Researcher: The surface this nanobody covers on TsaE, a tRNA threonylcarbamoyladenosine biosynthesis protein from unclassified Elusimicrobiota, spans strands, loops and acidic helical stretches. Numbering is sequential along each chain, not by an antibody scheme.

Target: MKTFISKSAENTIKIGLAIAKNIKNRDIICLIGPLGAGKTVLAQSICKGLKVKDFVNSPSYKIVNQYNGKYPVYHIDLYRLNSVKEIDELGLDDYIYDEGITIIEWADKLEKKNLPKKRIEIKIEIKSENERYIKWQRY

Starting nanobody: QVQLVESGGGLVQPRGSLRLSCAASGFTSRILSISWYRQAPGKEREMVSTIFGKSTLTNYSDSVKGRFTISRDNAKNTVYLHMNSLKPEDTAVYYCNAQYKYSQPWGQGTQVTVSS

Backbone model:
């Protein structure tokens, strides 16, 4: 497990670029943290490091955005899904067990049985208004 | 190598109904989702509704929720947008779009005009 301290949005971007250097094809990135922690900023910087040229924003009610970098990138936001049934109906397996990179925001909404065993888990903790701890671990 | 063709657009009176069709051809088994988008004059293209390819999950923008319904006929490889309680603000070119593995193909669009 690696821990980074971020004191600005610019720091978070640099951390995301560094994390992206460790991402391989078929990796699943699980972003976990409270609202306003910087999950989307981190997702944007990871996508930049993966050579995505598209404008990266929160999927919102689209639930899944698809970008093209070195490989396809599926950017999934589970915020709007509030039940196990809705998550099952999304068909997450079609994204996570295939070619490309999958980035899942609000991945803590997945039940343990549905959480991919092989994943990169990134937890963002708000320590103060301008300070975040970003902890990441490959499983 | 997926092609999408929209149809069913036209002129309709306010509070009227219309059904749009998005017919898919090619390697349709690899489609992950189909969405309807619309673009009104002078506005950015916006998502209207999505149906996910292997499940029953559907999603709607707030502006159309409760009035529009998306559905799928797998035998015809066709996705429908059932539009009810139409308003002049729904006037736009409607496009279907697929999330298809390595690309996101678009249809050519179909015009919907709701007269005021």
């Amino acid at each position: 497990m690696k821990t980074f301290i971020s004191k600005s949005a610019e720091n978070t971007i640099k951390i995301g670029l560094a994390i992206a250097k460790n991402i391989k094809n078929r990796d699943i990135i699980c972003l976990i943290g409270p609202l306003g922690a910087g999950k989307t900023v981190l997702a944007q910087s990871i996508c930049k490091g993966l050579k995505v040229k598209d404008f990266v924003n929160s999927p919102s009610y689209k639930i899944v955005n698809q970008y093209n970098g070195k490989y396809p990138v599926y950017h999934i936001d589970l915020y709007r899904l509030n039940s196990v049934k809705e998550i099952d109906e999304l068909g997450l397996d079609d994204y996570i067990y295939d070619e490309g990179i999958t980035i899942i925001e609000w991945a803590d909404k997945l039940e343990k049985k549905n959480l991919p065993k092989k994943r990169i888990e990134i937890k963002i903790e708000i320590k103060s208004e301008n300070e975040r701890y970003i902890k990441w671990q490959r499983y | 190598q997926v092609q999408l063709v929209e149809s069913g657009g036209g002129l309709v009176q306010p509070r009227g109904s219309l059904r749009l069709s998005c017919a898919a051809s090619g390697f349709t088994s690899r489609i992950l989702s189909i969405s309807w988008y619309r673009q009104a004059p002078g506005k950015e293209r916006e998502m209207v509704s999505t149906i996910f390819g292997k499940s029953t999950l559907t999603n709607y923008s707030d502006s159309v929720k409760g009035r529009f319904t998306i559905s799928r006929d797998n035998a015809k490889n066709t996705v429908y947008l059932h539009m009810n309680s139409l308003k002049p603000e729904d006037t736009a070119v409607y496009y279907c779009n697929a999330q298809y593995k390595y690309s996101q193909p678009w249809g050519q669009g179909t015009q919907v005009t709701v007269s005021s």

Modeller: All structures and binding effects here are computed, not measured. The binder's CDR1 lies against target Y74, D94 and Y95, CDR2 against I63, E89 and L90, and CDR3 beside Q66 and D98.

Researcher: Assume Q99M/Y100I is introduced in CDR3. Is binding predicted to drop?

Modeller: No, it's predicted to rise, making this the baseline. Q99 hydrogen-bonds to the backbone of target V64, whereas methionine packs against V64, N65, Q66 and Y74. Y100 only grazes target Q66, while I100 bonds to it through its backbone. A flexible nonpolar chain may suit this strand surface, though either swap could be responsible.

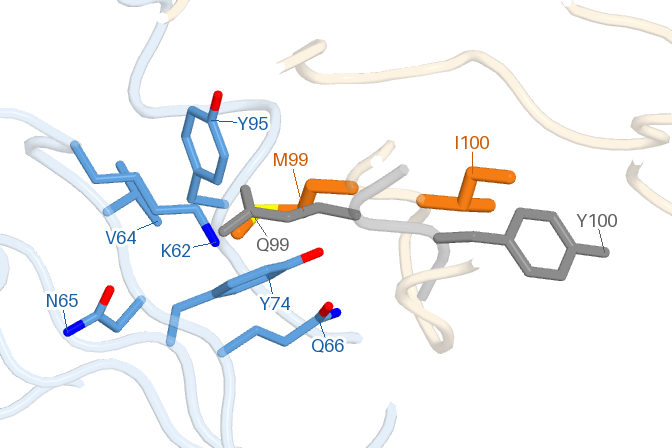
Q99M/Y100I near target V64, N65, Q66 and Y74, with old side chains gray, new ones orange and target residues blue. The close-ups each come from a single predicted structure, whose polar contacts are dashed; the text goes by what most predictions agree on, which may be fewer bonds.

Researcher: Is predicted binding diminished in the F52W/I100Y/Q104N variant?

Modeller: Yes, greatly. In CDR2, W52 keeps phenylalanine's contacts with target I63 and L90 and adds K62. Y100 retains the backbone bond, but the shorter N104 loses glutamine's hydrogen bond to target K62. Binder Y37 also loses K62, and binder R30 its salt bridge to target D94, perhaps because the bulky tryptophan shifts the fit.

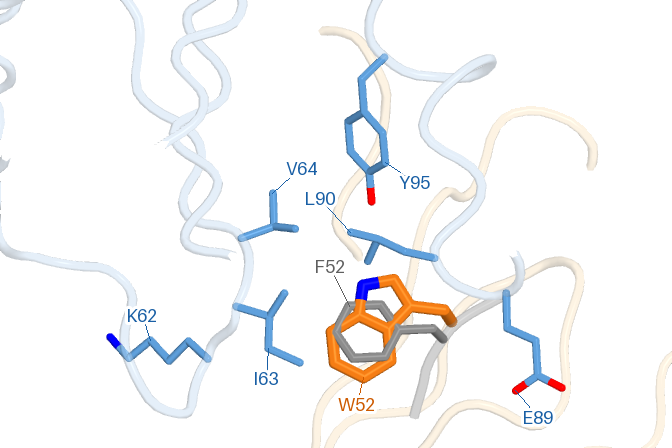
F52W beside target K62, I63 and L90.

Researcher: Assess whether R30S/L32Y in CDR1 damages binding.

Modeller: It does; predicted binding suffers. Tyrosine covers target Y74, D94 and Y95 as leucine does, trading a backbone bond with Y95 for a bond to D94's backbone. Serine cannot replace R30's salt bridge to D94, a plausible cost on this acidic patch.

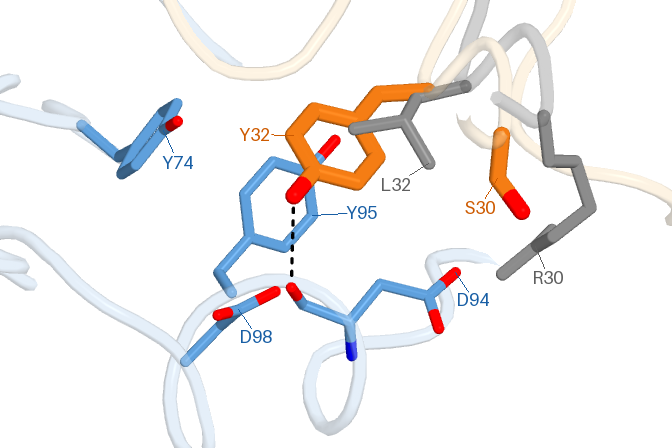
R30S/L32Y near target Y74, D94 and Y95.

Researcher: Suppose we take L32R/T56I/S103T. Is binding expected to fall?

Modeller: Yes, it's expected to fall. R32 gains a salt bridge to target D98 and a hydrogen bond to Y74, but R30's bridge to D94 disappears. Binder positions 56 and 103 remain peripheral. A charge may fit poorly where leucine nestles against tyrosine rings.

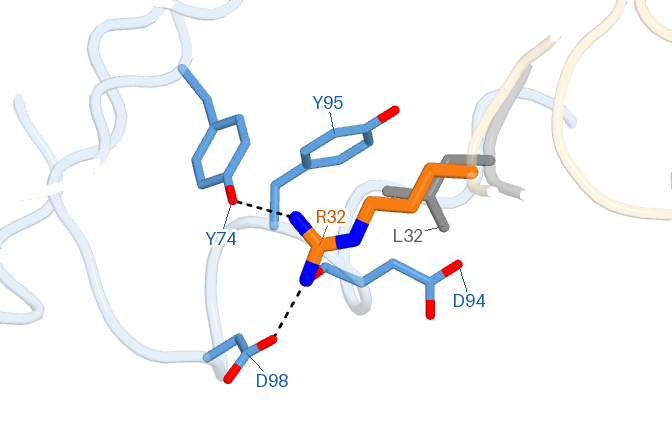
L32R among target Y74, D94, Y95 and D98.

Researcher: Does T50Y/K101Y/S103Q diminish modelled binding?

Modeller: Yes, sharply. Y50 in CDR2 newly engages target Y61 and K62, and Q103 bonds to Q66. But Y101 gives up lysine's salt bridge to target D98 and its backbone bonds to Q66, Y74 and Y97. Those losses probably outweigh the additions.

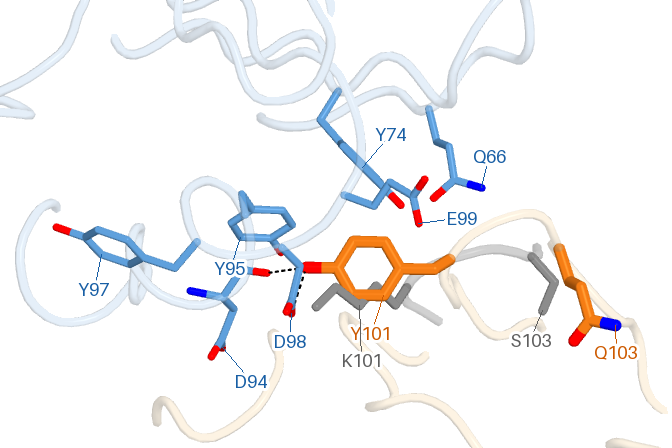
K101Y/S103Q near target Q66, Y74, Y97 and D98.

Researcher: Judge whether L32N/I100L/S103G harms binding.

Modeller: It does, in the prediction. The small, polar N32 hydrogen-bonds to target Y74 but keeps only Y95 of leucine's packing partners, which may be the cost. The backbone bond at binder position 100 moves from target Q66 to Y74, G103 stays marginal, and R30's salt bridge goes.

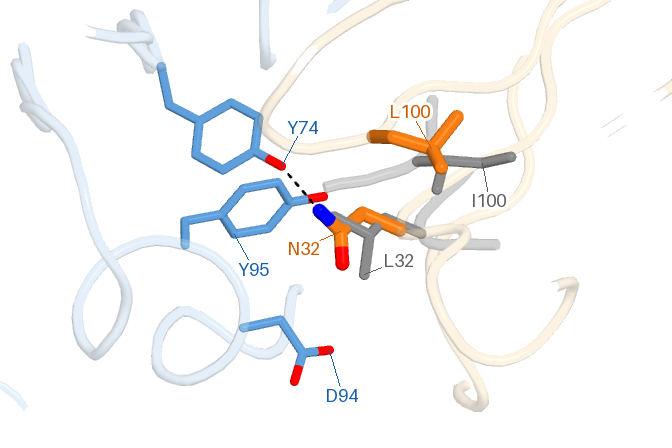
L32N/I100L beside target Y74, D94 and Y95.

Researcher: Assume R30L/S33G/Y102H. Is binding predicted to drop?

Modeller: Yes, steeply. L30 touches target D94 but cannot pair with its charge. G33 loses serine's faint contact with target Y95, and H102 keeps P72 while exchanging Y97 for E99. The missing salt bridge is one suspect, and glycine may also loosen CDR1.

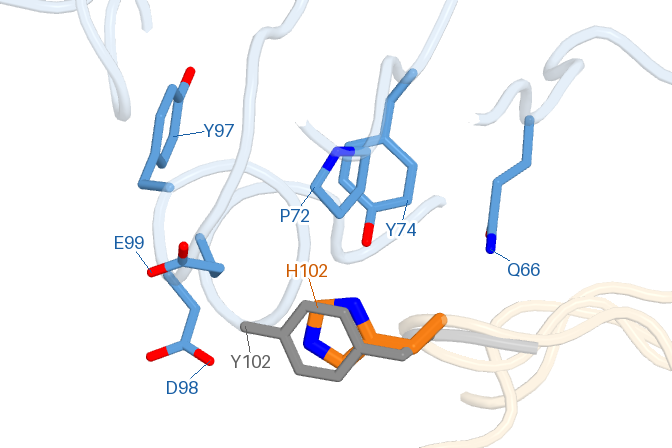
Y102H near target P72, Y97 and E99.

Researcher: Is predicted binding diminished with L32F/N59Y/K101V?

Modeller: Yes, diminished. F32 leaves target Y74 and D94 for V64 and L90. In CDR2, Y59 rests on target Y61 but loses asparagine's bond to that backbone. V101, short and uncharged, forfeits the D98 salt bridge. Any of these could hurt.

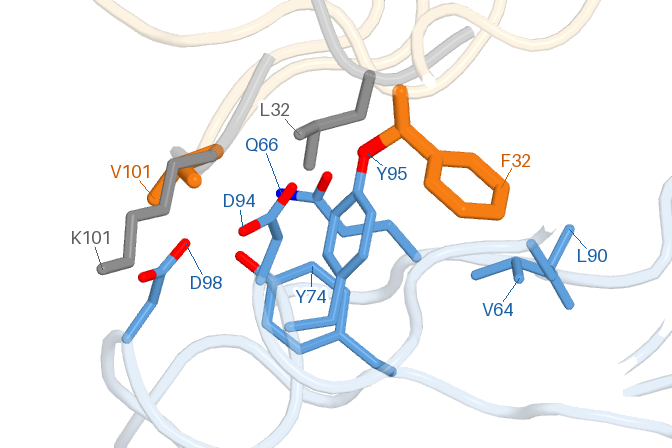
L32F/K101V near target V64, L90, Y95 and D98.

Researcher: Assess whether F52Y/L57W/N59E, all in CDR2, damages binding.

Modeller: It doesn't; predicted binding is about level, and the baseline stays. Y52 adds bonds to the backbone of target I63 and V64, and E59 forms a salt bridge with R80. W57 leaves target E89 and L90 for I63 and L81, while binder Y37 loses target K62. Gains and losses may cancel.

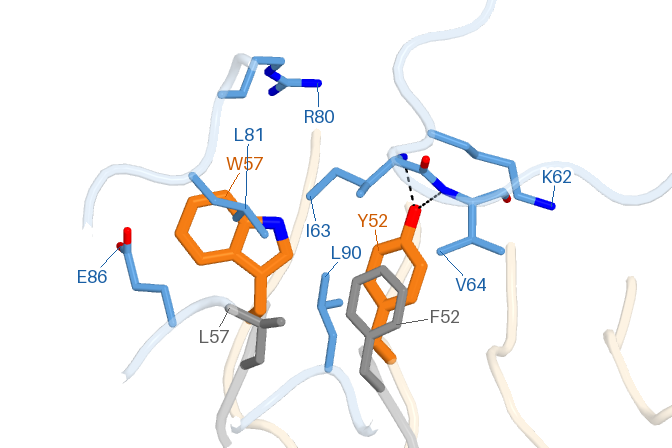
F52Y/L57W near target I63, V64, L81, E86 and L90.

Researcher: Say F52Y/K101R/Q104E is introduced. Is binding expected to drop?

Modeller: No, it's expected to rise, and this becomes the baseline. Y52 keeps the packing on target I63 and L90 and adds a bond to K62's backbone. R101 preserves the D98 salt bridge and bonds to Y74 and the backbones of D94 and E99. E104 turns glutamine's hydrogen bond with target K62 into a salt bridge. Matching charges plausibly helps, but no swap is isolated.

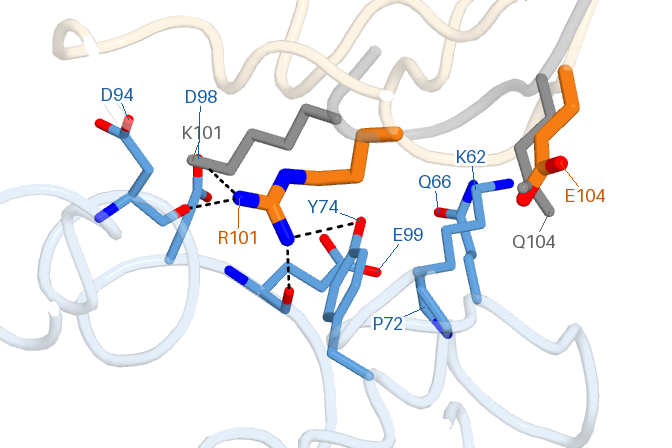
K101R/Q104E near target K62, Y74, D94, D98 and E99.

Researcher: Does S55Y/L57M/R101A weaken modelled binding?

Modeller: Yes, it's weakened. Alanine loses arginine's hydrogen bonds and its bridge to target D98, probably the main cost. In CDR2, Y55 loses serine's hold on target E89, and M57 keeps E89 and L90 but not E86.

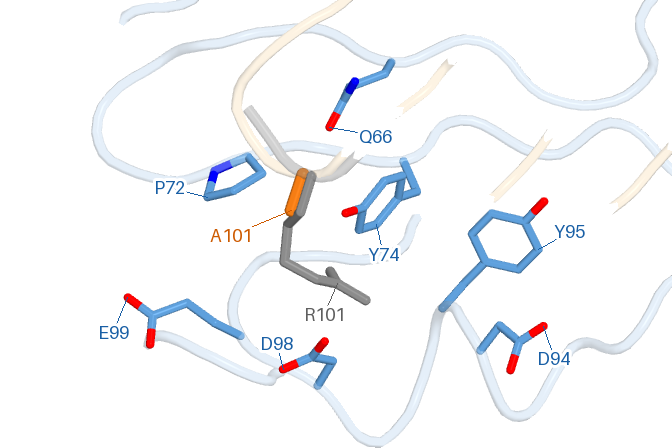
R101A near target Y74, D94, D98 and E99.

Researcher: Assess whether R30N/L32T/K54E damages binding.

Modeller: It does; predicted binding suffers badly. Binder R30 and CDR2's K54 both form salt bridges to target D94, and neither replacement holds any steady contact. Glutamate may even be repelled. The smaller T32 retains only target Y95.

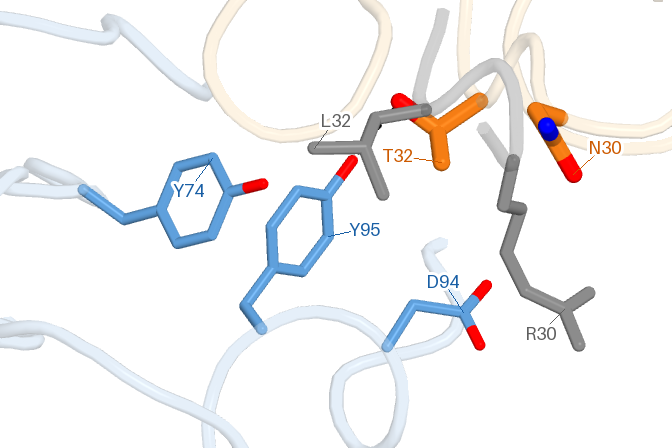
R30N/L32T near target Y74, D94 and Y95.

Researcher: Assume L32F/Y52W/E104T. Is binding predicted to fall?

Modeller: Yes, a long way. F32 again shifts from target Y74 and D94 toward V64 and L90. W52 packs as tyrosine does but loses the bond to target K62's backbone, and T104 exchanges the K62 salt bridge for contact with Q66. The larger rings may crowd each other around L90.

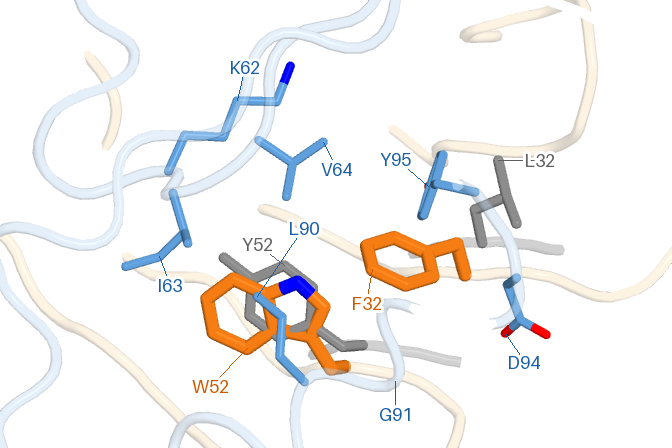
L32F/Y52W around target I63, V64, L90 and Y95.

Researcher: Is predicted binding diminished in the K54R/S55G/L57I variant?

Modeller: No; it is enhanced, giving a new baseline. R54 loses lysine's bridge to target D94, G55 loses serine's contact with E89, and I57 covers E86, E89 and L90 just as leucine does. In the framework, binder M47 gains target K62 and binder D62 a backbone bond to target Y61. The contacts don't readily explain the gain, though glycine might let CDR2 settle differently.

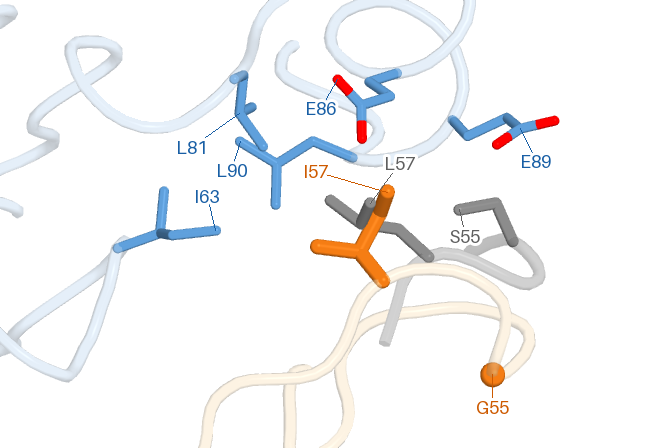
S55G/L57I near target E86, E89 and L90.

Researcher: Judge whether R30K/L32D/R101Y harms binding.

Modeller: It does, severely in the prediction. K30 keeps the salt bridge to target D94. D32 bonds to target Y95 and Y97 but loses leucine's packing on Y74 and D94, placing a negative charge near an acidic patch. Y101 leans on Y97 and abandons the D98 bridge. These last two swaps are the likelier causes.

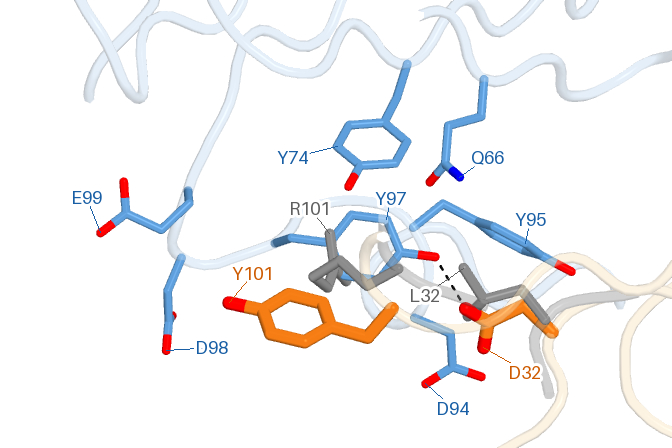
L32D/R101Y near target Y74, D94, Y95, Y97 and D98.

Researcher: Which design is best overall?

Modeller: The one carrying F52Y/K54R/S55G/L57I/Q99M/Y100I/K101R/Q104E. Its predicted binding is far better than the start's, with moderate confidence in the modelled interface.

Final nanobody: QVQLVESGGGLVQPRGSLRLSCAASGFTSRILSISWYRQAPGKEREMVSTIYGRGTITNYSDSVKGRFTISRDNAKNTVYLHMNSLKPEDTAVYYCNAMIRYSEPWGQGTQVTVSS

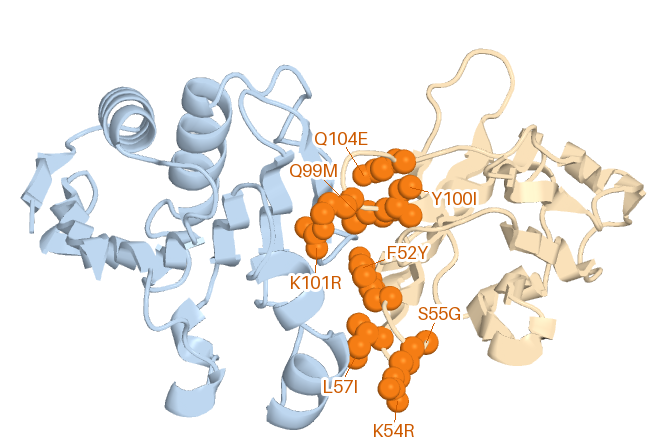
The final complex, with the target pale blue, the binder pale orange and side chains that differ from the start as orange spheres.

Researcher: What does this target want from a binder?

Modeller: The predictions favor positive side chains facing its aspartates: binder R30 at target D94, and arginine or lysine at binder position 101 for D98. They favor leucine at binder 32 against target Y74 and Y95, tyrosine or phenylalanine at 52 and an aliphatic chain at 57 over L90, and methionine at 99 along V64 to Q66. Binder N59, I100 and Y102 add hydrogen bonds involving backbone atoms. Glutamate at binder 104 may help, although its bridge to target K62 is absent from the final model.

The changes to avoid are tryptophan at binder 52, replacing L32, and removing the charge at 30 or 101. Every variant with one of these is predicted to bind worse, but always alongside other swaps, so each preference remains an inference.